User: The target is bacterial tail protein X.

Target sequence: MIIIASDNDRLDYLVYKHLKSLDNFSLVLELNPHLITKTHLDAGDKVYLPDIAPNIKQESKSKTLW

Starting antibody Fv, with VH and VL each numbered sequentially: VH: QVQLQESGPGLVKPSETLSLTCTVSGGSILGRTDFWGWIRQPPGKGLEWIGSILYFGYTEYNPSLKSRVTISVDTSKNQFSLKMNSMTAADTAVYYCARLKYTVISYGGPKAVSPFDYWGQGTLVTVSS VL: QSALTQPPSVSGAPGQRVAISCTGSSANIGLGSGVHWYQQLPRTAPKLLIYGNSNRASGVPDRFSGSQSGTSASLVITGLQPEDEADYFCQSRDRSLGADVFGTGTKVTVL

Predicted complex (target, then binder):
Amino acid sequence: MIIIASDNDRLDYLVYKHLKSLDNFSLVLELNPHLITKTHLDAGDKVYLPDIAPNIKQESKSKTLW
Amino acid sequence: QVQLQESGPGLVKPSETLSLTCTVSGGSILGRTDFWGWIRQPPGKGLEWIGSILYFGYTEYNPSLKSRVTISVDTSKNQFSLKMNSMTAADTAVYYCARLKYTVISYGGPKAVSPFDYWGQGTLVTVSS
Amino acid sequence: QSALTQPPSVSGAPGQRVAISCTGSSANIGLGSGVHWYQQLPRTAPKLLIYGNSNRASGVPDRFSGSQSGTSASLVITGLQPEDEADYFCQSRDRSLGADVFGTGTKVTVL
């Protein structure tokens, strides 16, 4: 799934908004090498998110929401 | 330049909990693409990854250890920590903290890879009565 | 948990070439996760040598080189120097485990 960022978006916020979890954040980094050096996104940046069902569990602990 | 320093007790009794802290200086732990990891090395043996944490609390653990390991971060102190329950003689090792830095390389196009680029000097933890 | 397989030791005379293999699986090296290499001098912490298969870390001489093919990787040291006597570890991410996995380690001896 591809998301188009707005100016000054945060990657972790977009991931949580669309996936309802941060449990796959390392995979998101691997899917988005063009975003690795950005602390905040630029308008028009493509964000590639994995096609993960909401019920798929990861080995992660509970996460603090921002 | 980023520096990491392990601290904690060098001796732990069997069945008790190990508690180690890594202090990061010369840089911030708030990097969105910097994971902070714990790796151990039993004397004369190889390296074993224990787990890594991102500053907002996202953690990854070695599946073989995760039932007794907790990694946490204290952003106000620029520190991250390891707790490992139910220690045994097999857990005697040098414990390292390290930074796992997501980096872009070219491999048929851009690729994200994650080496451990900075290491602490290590602290020996002995499990003995 | 699995480890990447390395030979226990290799040796060579000064000026010679040595190669260290690192064998993994389709779940780690075979996915193109990038192979990293670390040098550990006696009684010191590991130091990043090669990252992403073939990229040298800052300050690493060009006599160190890395490569990856299929499920395996290789570290090559040409012009072997006495200071190269150390333990060498490969490392890769394993997607099936969700884990970082180190190699078994190779001691390089300079004769």

Model: The structures and binding effects described here all come from prediction, not measurement.

User: What does the edit VH Y58→W, in CDR-H2, do?

Model: It is predicted to bind far worse. The tyrosine lies against target L22, D23 and F25, hydrogen-bonding to S26 and the D23 backbone. Tryptophan gives no reliable pose, perhaps because its larger ring fits poorly here. The starting design remains the template.

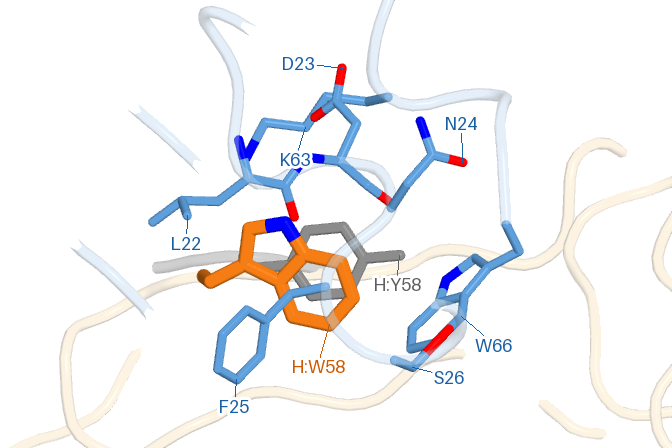
VH Y58→W near target L22 to S26, with the old side chain gray, the new one orange and target residues blue. In every panel, a dashed line is a polar contact in that particular model; the text goes by what most predictions agree on, which may be fewer bonds.

User: What about VH F35→Y, G57→Y and Y58→R together?

Model: The modelled interaction gets much weaker. In the template, VH F35 grazes target S26 and L29, G57 has no steady contact, and Y58 supplies a ring and hydrogen bonds. The variant has no dependable placement, and no single edit can be blamed.

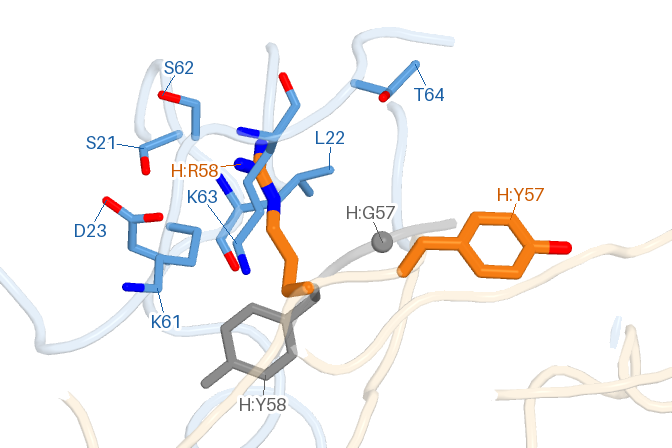
VH Y58→R and G57→Y on the template's pose, near target S21 to D23 and K61 to T64.

User: And VL L97→T, in CDR-L3?

Model: Predicted binding is essentially unchanged. The leucine makes no lasting contact, and threonine only brushes target W66, suggesting a peripheral position. Elsewhere, VH R32 loses its hydrogen bond to the target K38 backbone, and VH A112 leaves target P33. The edit is not kept.

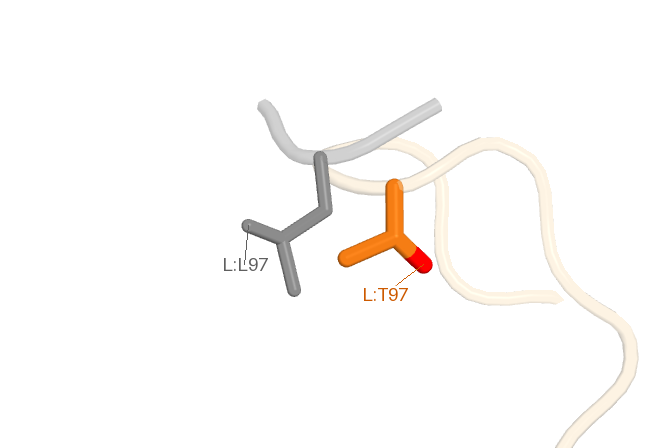
VL L97→T, with no target residue close enough to draw.

User: How does VH Y58→P fare with VH Y102→N, in CDR-H3?

Model: The pair is predicted to bind much worse. It removes two aromatic rings, one from target L22, D23 and F25, the other from L29 and I36, and no trustworthy pose remains. Either loss could matter, as could proline's constraint on the loop backbone.

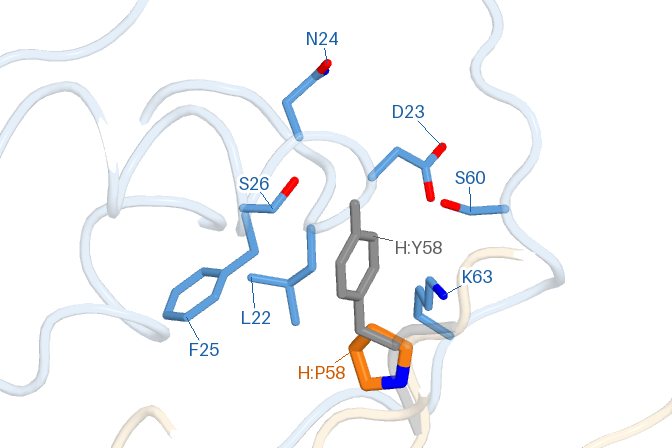
VH Y58→P on the template's pose, near target L22 to S26.

User: Suppose VH Y58→G is paired with VL G98→L?

Model: The modelled interaction gets stronger, and this becomes the template. VH G58 only skims target L22, while VL L98 lightly meets N24, S26 and L27, where glycine had no steady contact. The pose shifts, moving VH Y102 off target I36 and onto S26 and E30. VH V104 leaves target P33, and the VH R32 bond to K38 goes. The rearrangement may explain the gain, but neither edit is isolated.

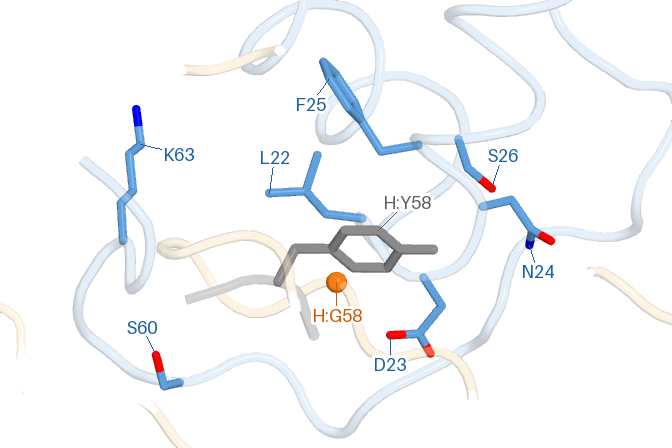
VH Y58→G beside target L22 to S26.

User: What happens with VH E60→Q and V104→W?

Model: Predicted binding drops sharply, with no credible pose. In the template, VH E60 hydrogen-bonds to target S26 and VH V104 rests on target I36. Neutral glutamine may be a poorer partner for the serine hydroxyl, or tryptophan may crowd the valine's site.

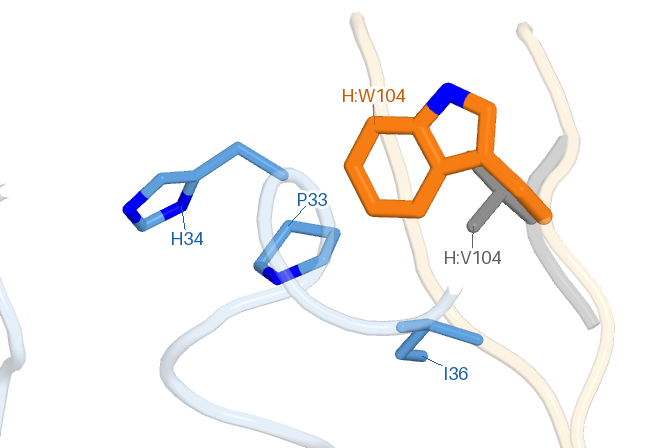
VH V104→W on the template's pose, near target P33, H34 and I36.

User: What does VL S33→L do, in CDR-L1?

Model: The modelled interaction stays about the same. Serine has no steady contact, and leucine just reaches target E30, apparently too lightly to matter. The template keeps serine.

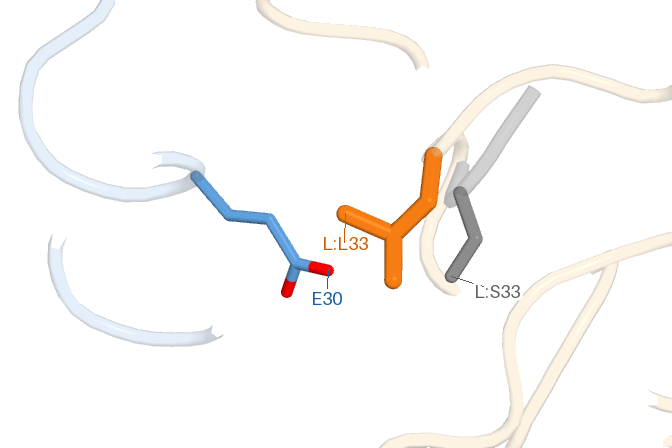
VL S33→L near target E30, with the old binder laid onto the new pose.

User: And VH E60→N with VL L98→G and D100→W?

Model: This trial is predicted to bind far worse, and its pose is unresolved. It shortens and neutralizes the partner of target S26, removes the leucine near target N24 and L27, and adds bulk where VL D100 had no steady contact. Both trials altering VH E60 fare badly, though each includes other edits.

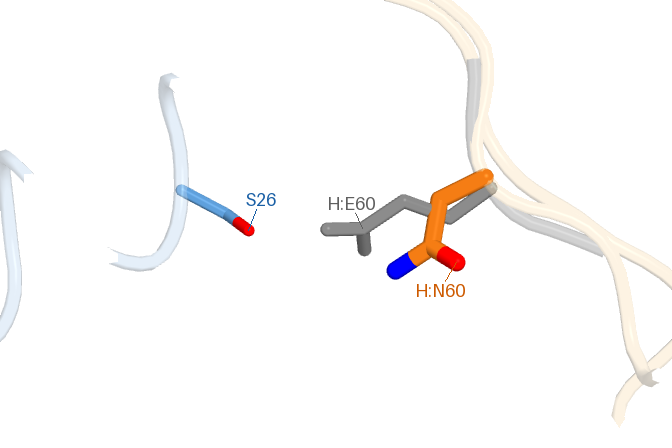
VH E60→N on the template's pose, beside target S26.

User: How about VH F35→T and F56→K?

Model: The modelled interaction weakens greatly. In the template, VH F35 sits against target S26, and VH F56 covers D12, L22 and F25. No reliable pose survives the loss of both rings. Lysine could in principle pair with D12, but it is probably a poor match for the two hydrophobic neighbours.

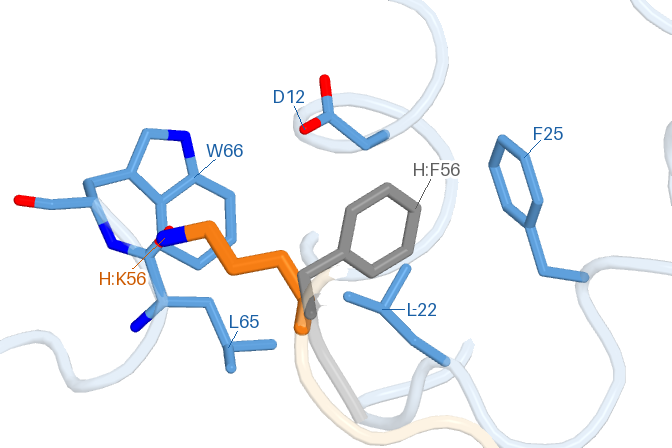
VH F56→K on the template's pose, near target D12, L22 and F25.

User: What if VH F56→K comes with VH G58→Y instead?

Model: That is also predicted to bind much worse, with no settled pose. Tyrosine returns where glycine only skimmed target L22, but the ring covering L22 and F25 is gone again. The lysine shared by these two trials is the likelier cause.

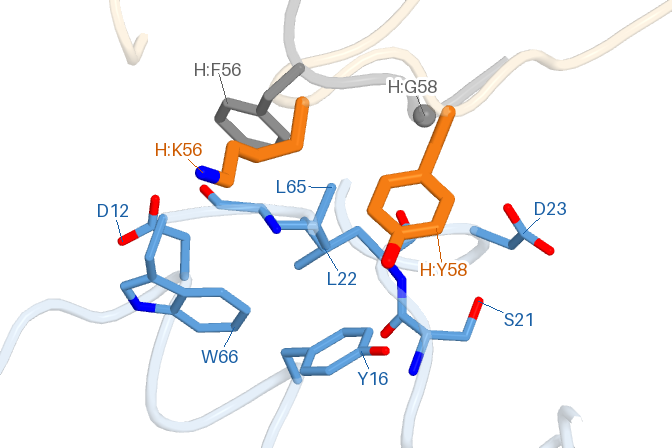
VH F56→K and G58→Y on the template's pose, near target D12, L22 and D23.

User: What about VH V104→L alone?

Model: It is predicted to bind worse. Valine contacts target I36, whereas leucine contacts P33, and VH T33 picks up I36. Both side chains are hydrophobic, so shape probably matters: the shorter valine seems to fit this helical surface better. The template keeps it.

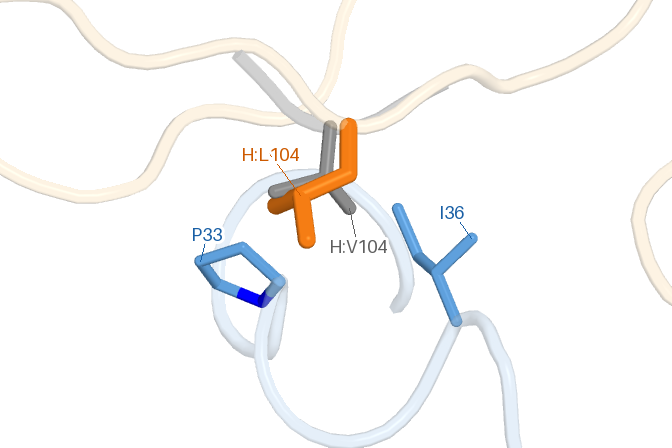
VH V104→L beside target P33 and I36.

User: And VH F56→I with Y102→G?

Model: The modelled interaction gets far weaker, leaving no dependable placement. Isoleucine stays hydrophobic but lacks the flat ring that meets target D12, L22 and F25. Glycine removes the tyrosine lying along target S26, L29 and E30, and with it a hydrogen bond to E30. The two effects cannot be separated.

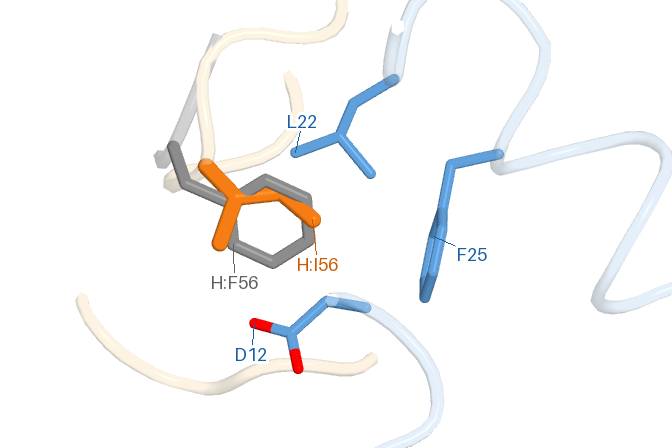
VH F56→I on the template's pose, near target D12, L22 and F25.

User: What do VH Y102→D and VL R95→E do?

Model: They are predicted to bind much worse, with no credible pose. In the template, VH Y102 hydrogen-bonds to target E30, while VL R95 forms a salt bridge with it and leans on L27. Replacing both partners with acids plausibly turns attraction into repulsion.

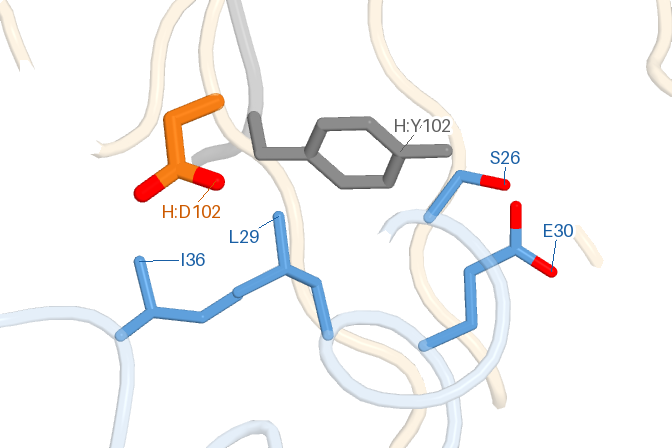
VH Y102→D on the template's pose, near target S26, L29, E30 and I36.

User: How do VH G57→Y, VH A112→F and VL R95→T fare?

Model: Predicted binding falls steeply, and the pose is uncertain. VH G57 has no steady contact in the template, but a ring could disturb its loop. Phenylalanine may be too large where alanine meets target P33, and threonine cannot keep the salt bridge to target E30. Any of these could contribute.

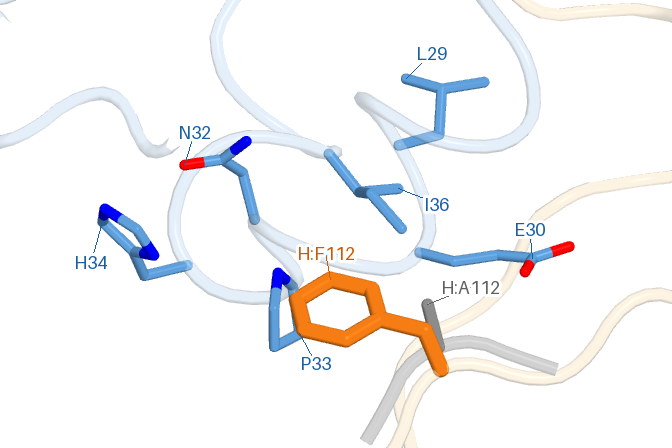
VH A112→F on the template's pose, near target L29, E30, P33 and I36.

User: What about VH Y102→A by itself?

Model: The modelled interaction becomes far weaker, with no reliable pose. This isolates the tyrosine: a methyl group can neither span target S26, L29 and E30 nor hydrogen-bond to E30. Losing it may have been enough to explain the earlier trials with glycine or aspartate here.

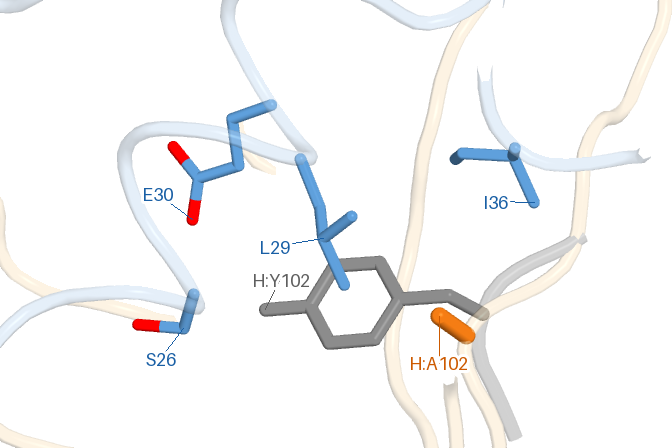
VH Y102→A near target S26, L29, E30 and I36.

User: And VH G58→Y, VH K101→R and VL S33→L together?

Model: They are predicted to bind better, and all three enter the template. Where glycine skimmed target L22, VH Y58 lies against D23, N24 and F25 and hydrogen-bonds to the N24 backbone. Neither lysine nor arginine at VH 101 makes steady contact, and VL L33 grazes target E30. VL L98 settles onto target L27 and VH R32 regains its K38 bond, while VH T33 leaves L29 and VH Y102 leaves S26. Tyrosine combined with the retained VL L98 is a plausible source of the gain, but it is not isolated.

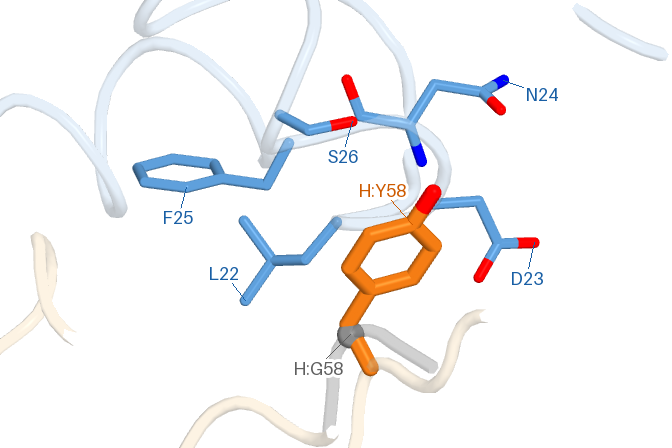
VH G58→Y beside target L22 to S26.

User: What happens with VH Y55→W and Y102→L?

Model: The pair is predicted to bind far worse, and the pose shifts. VH 55 trades a faint touch on target D12 for contact with R10. VH L102 meets target L29 and I36 but loses the tyrosine's contact and hydrogen bond with E30. Some contacts form elsewhere, while the bonds to the target K38 and N24 backbones disappear. Hydrophobic bulk alone may not suffice at VH 102, although the tryptophan could also be responsible.

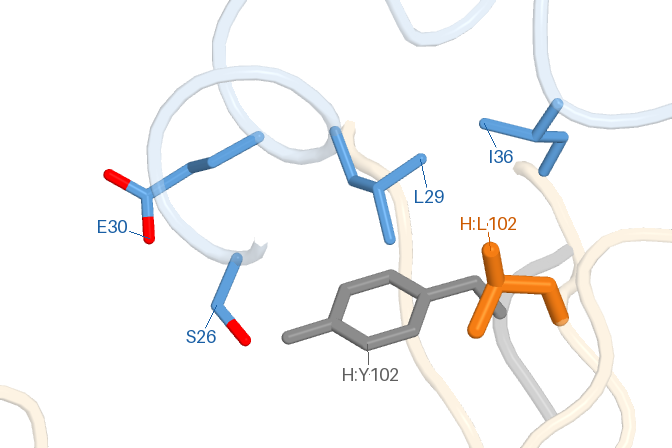
VH Y102→L near target S26, L29, E30 and I36.

User: What does VH R32→I do, in CDR-H1?

Model: The modelled interaction gets stronger, and the edit is kept. Arginine hydrogen-bonds to the target K38 backbone, whereas isoleucine nestles against L11, D12 and F25. VH Y55 also gains target L65, and VH Y58 loses its bond to N24. Covering hydrophobic L11 and F25 seems worth more than those hydrogen bonds.

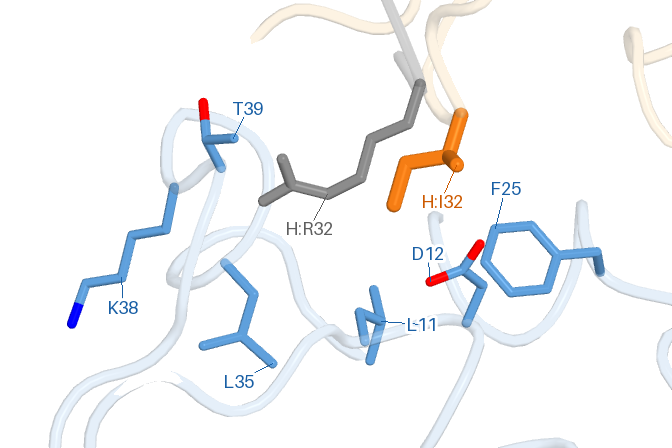
VH R32→I among target L11, D12, F25 and K38.

User: Which design is best overall, and what does this target want?

Model: The best carries VH R32→I and K101→R with VL S33→L and G98→L. It is predicted to bind far better than the start, with a confidently modelled interface.

Its sequence: VH: QVQLQESGPGLVKPSETLSLTCTVSGGSILGITDFWGWIRQPPGKGLEWIGSILYFGYTEYNPSLKSRVTISVDTSKNQFSLKMNSMTAADTAVYYCARLRYTVISYGGPKAVSPFDYWGQGTLVTVSS VL: QSALTQPPSVSGAPGQRVAISCTGSSANIGLGLGVHWYQQLPRTAPKLLIYGNSNRASGVPDRFSGSQSGTSASLVITGLQPEDEADYFCQSRDRSLLADVFGTGTKVTVL

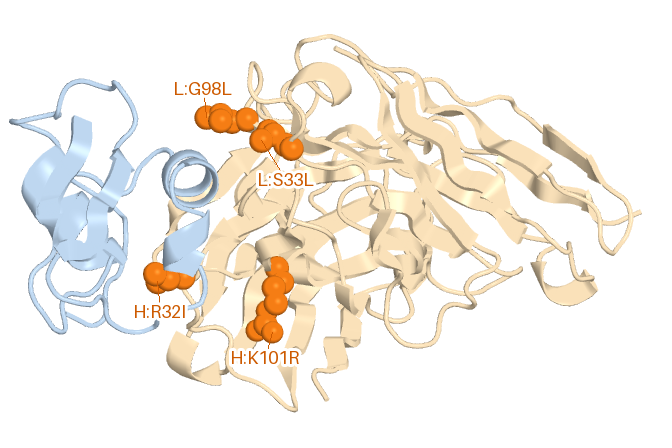
The final complex, with the target pale blue, the binder pale orange and side chains differing from the start as orange spheres.

The predictions favor hydrophobic cover around target F25, supplied by VH I32, L54, F56 and Y58, with I32 extending to L11 and F56 to L22. They favor tyrosine at VH 102 against target L29, and compact side chains such as VH V104 and A112 over P33 and I36.

Polar partners matter too. VL R93 and R95 form salt bridges with target E30, and VH E60 hydrogen-bonds to target S26, with VL L98 nearby on N24 and L27. The case for these, and for VH F56 and A112, rests on contacts and combined edits.

Single edits argue against tryptophan at VH 58, alanine at VH 102 and leucine at VH 104. Less directly, the predictions disfavor lysine at VH 56 and acidic side chains facing target E30.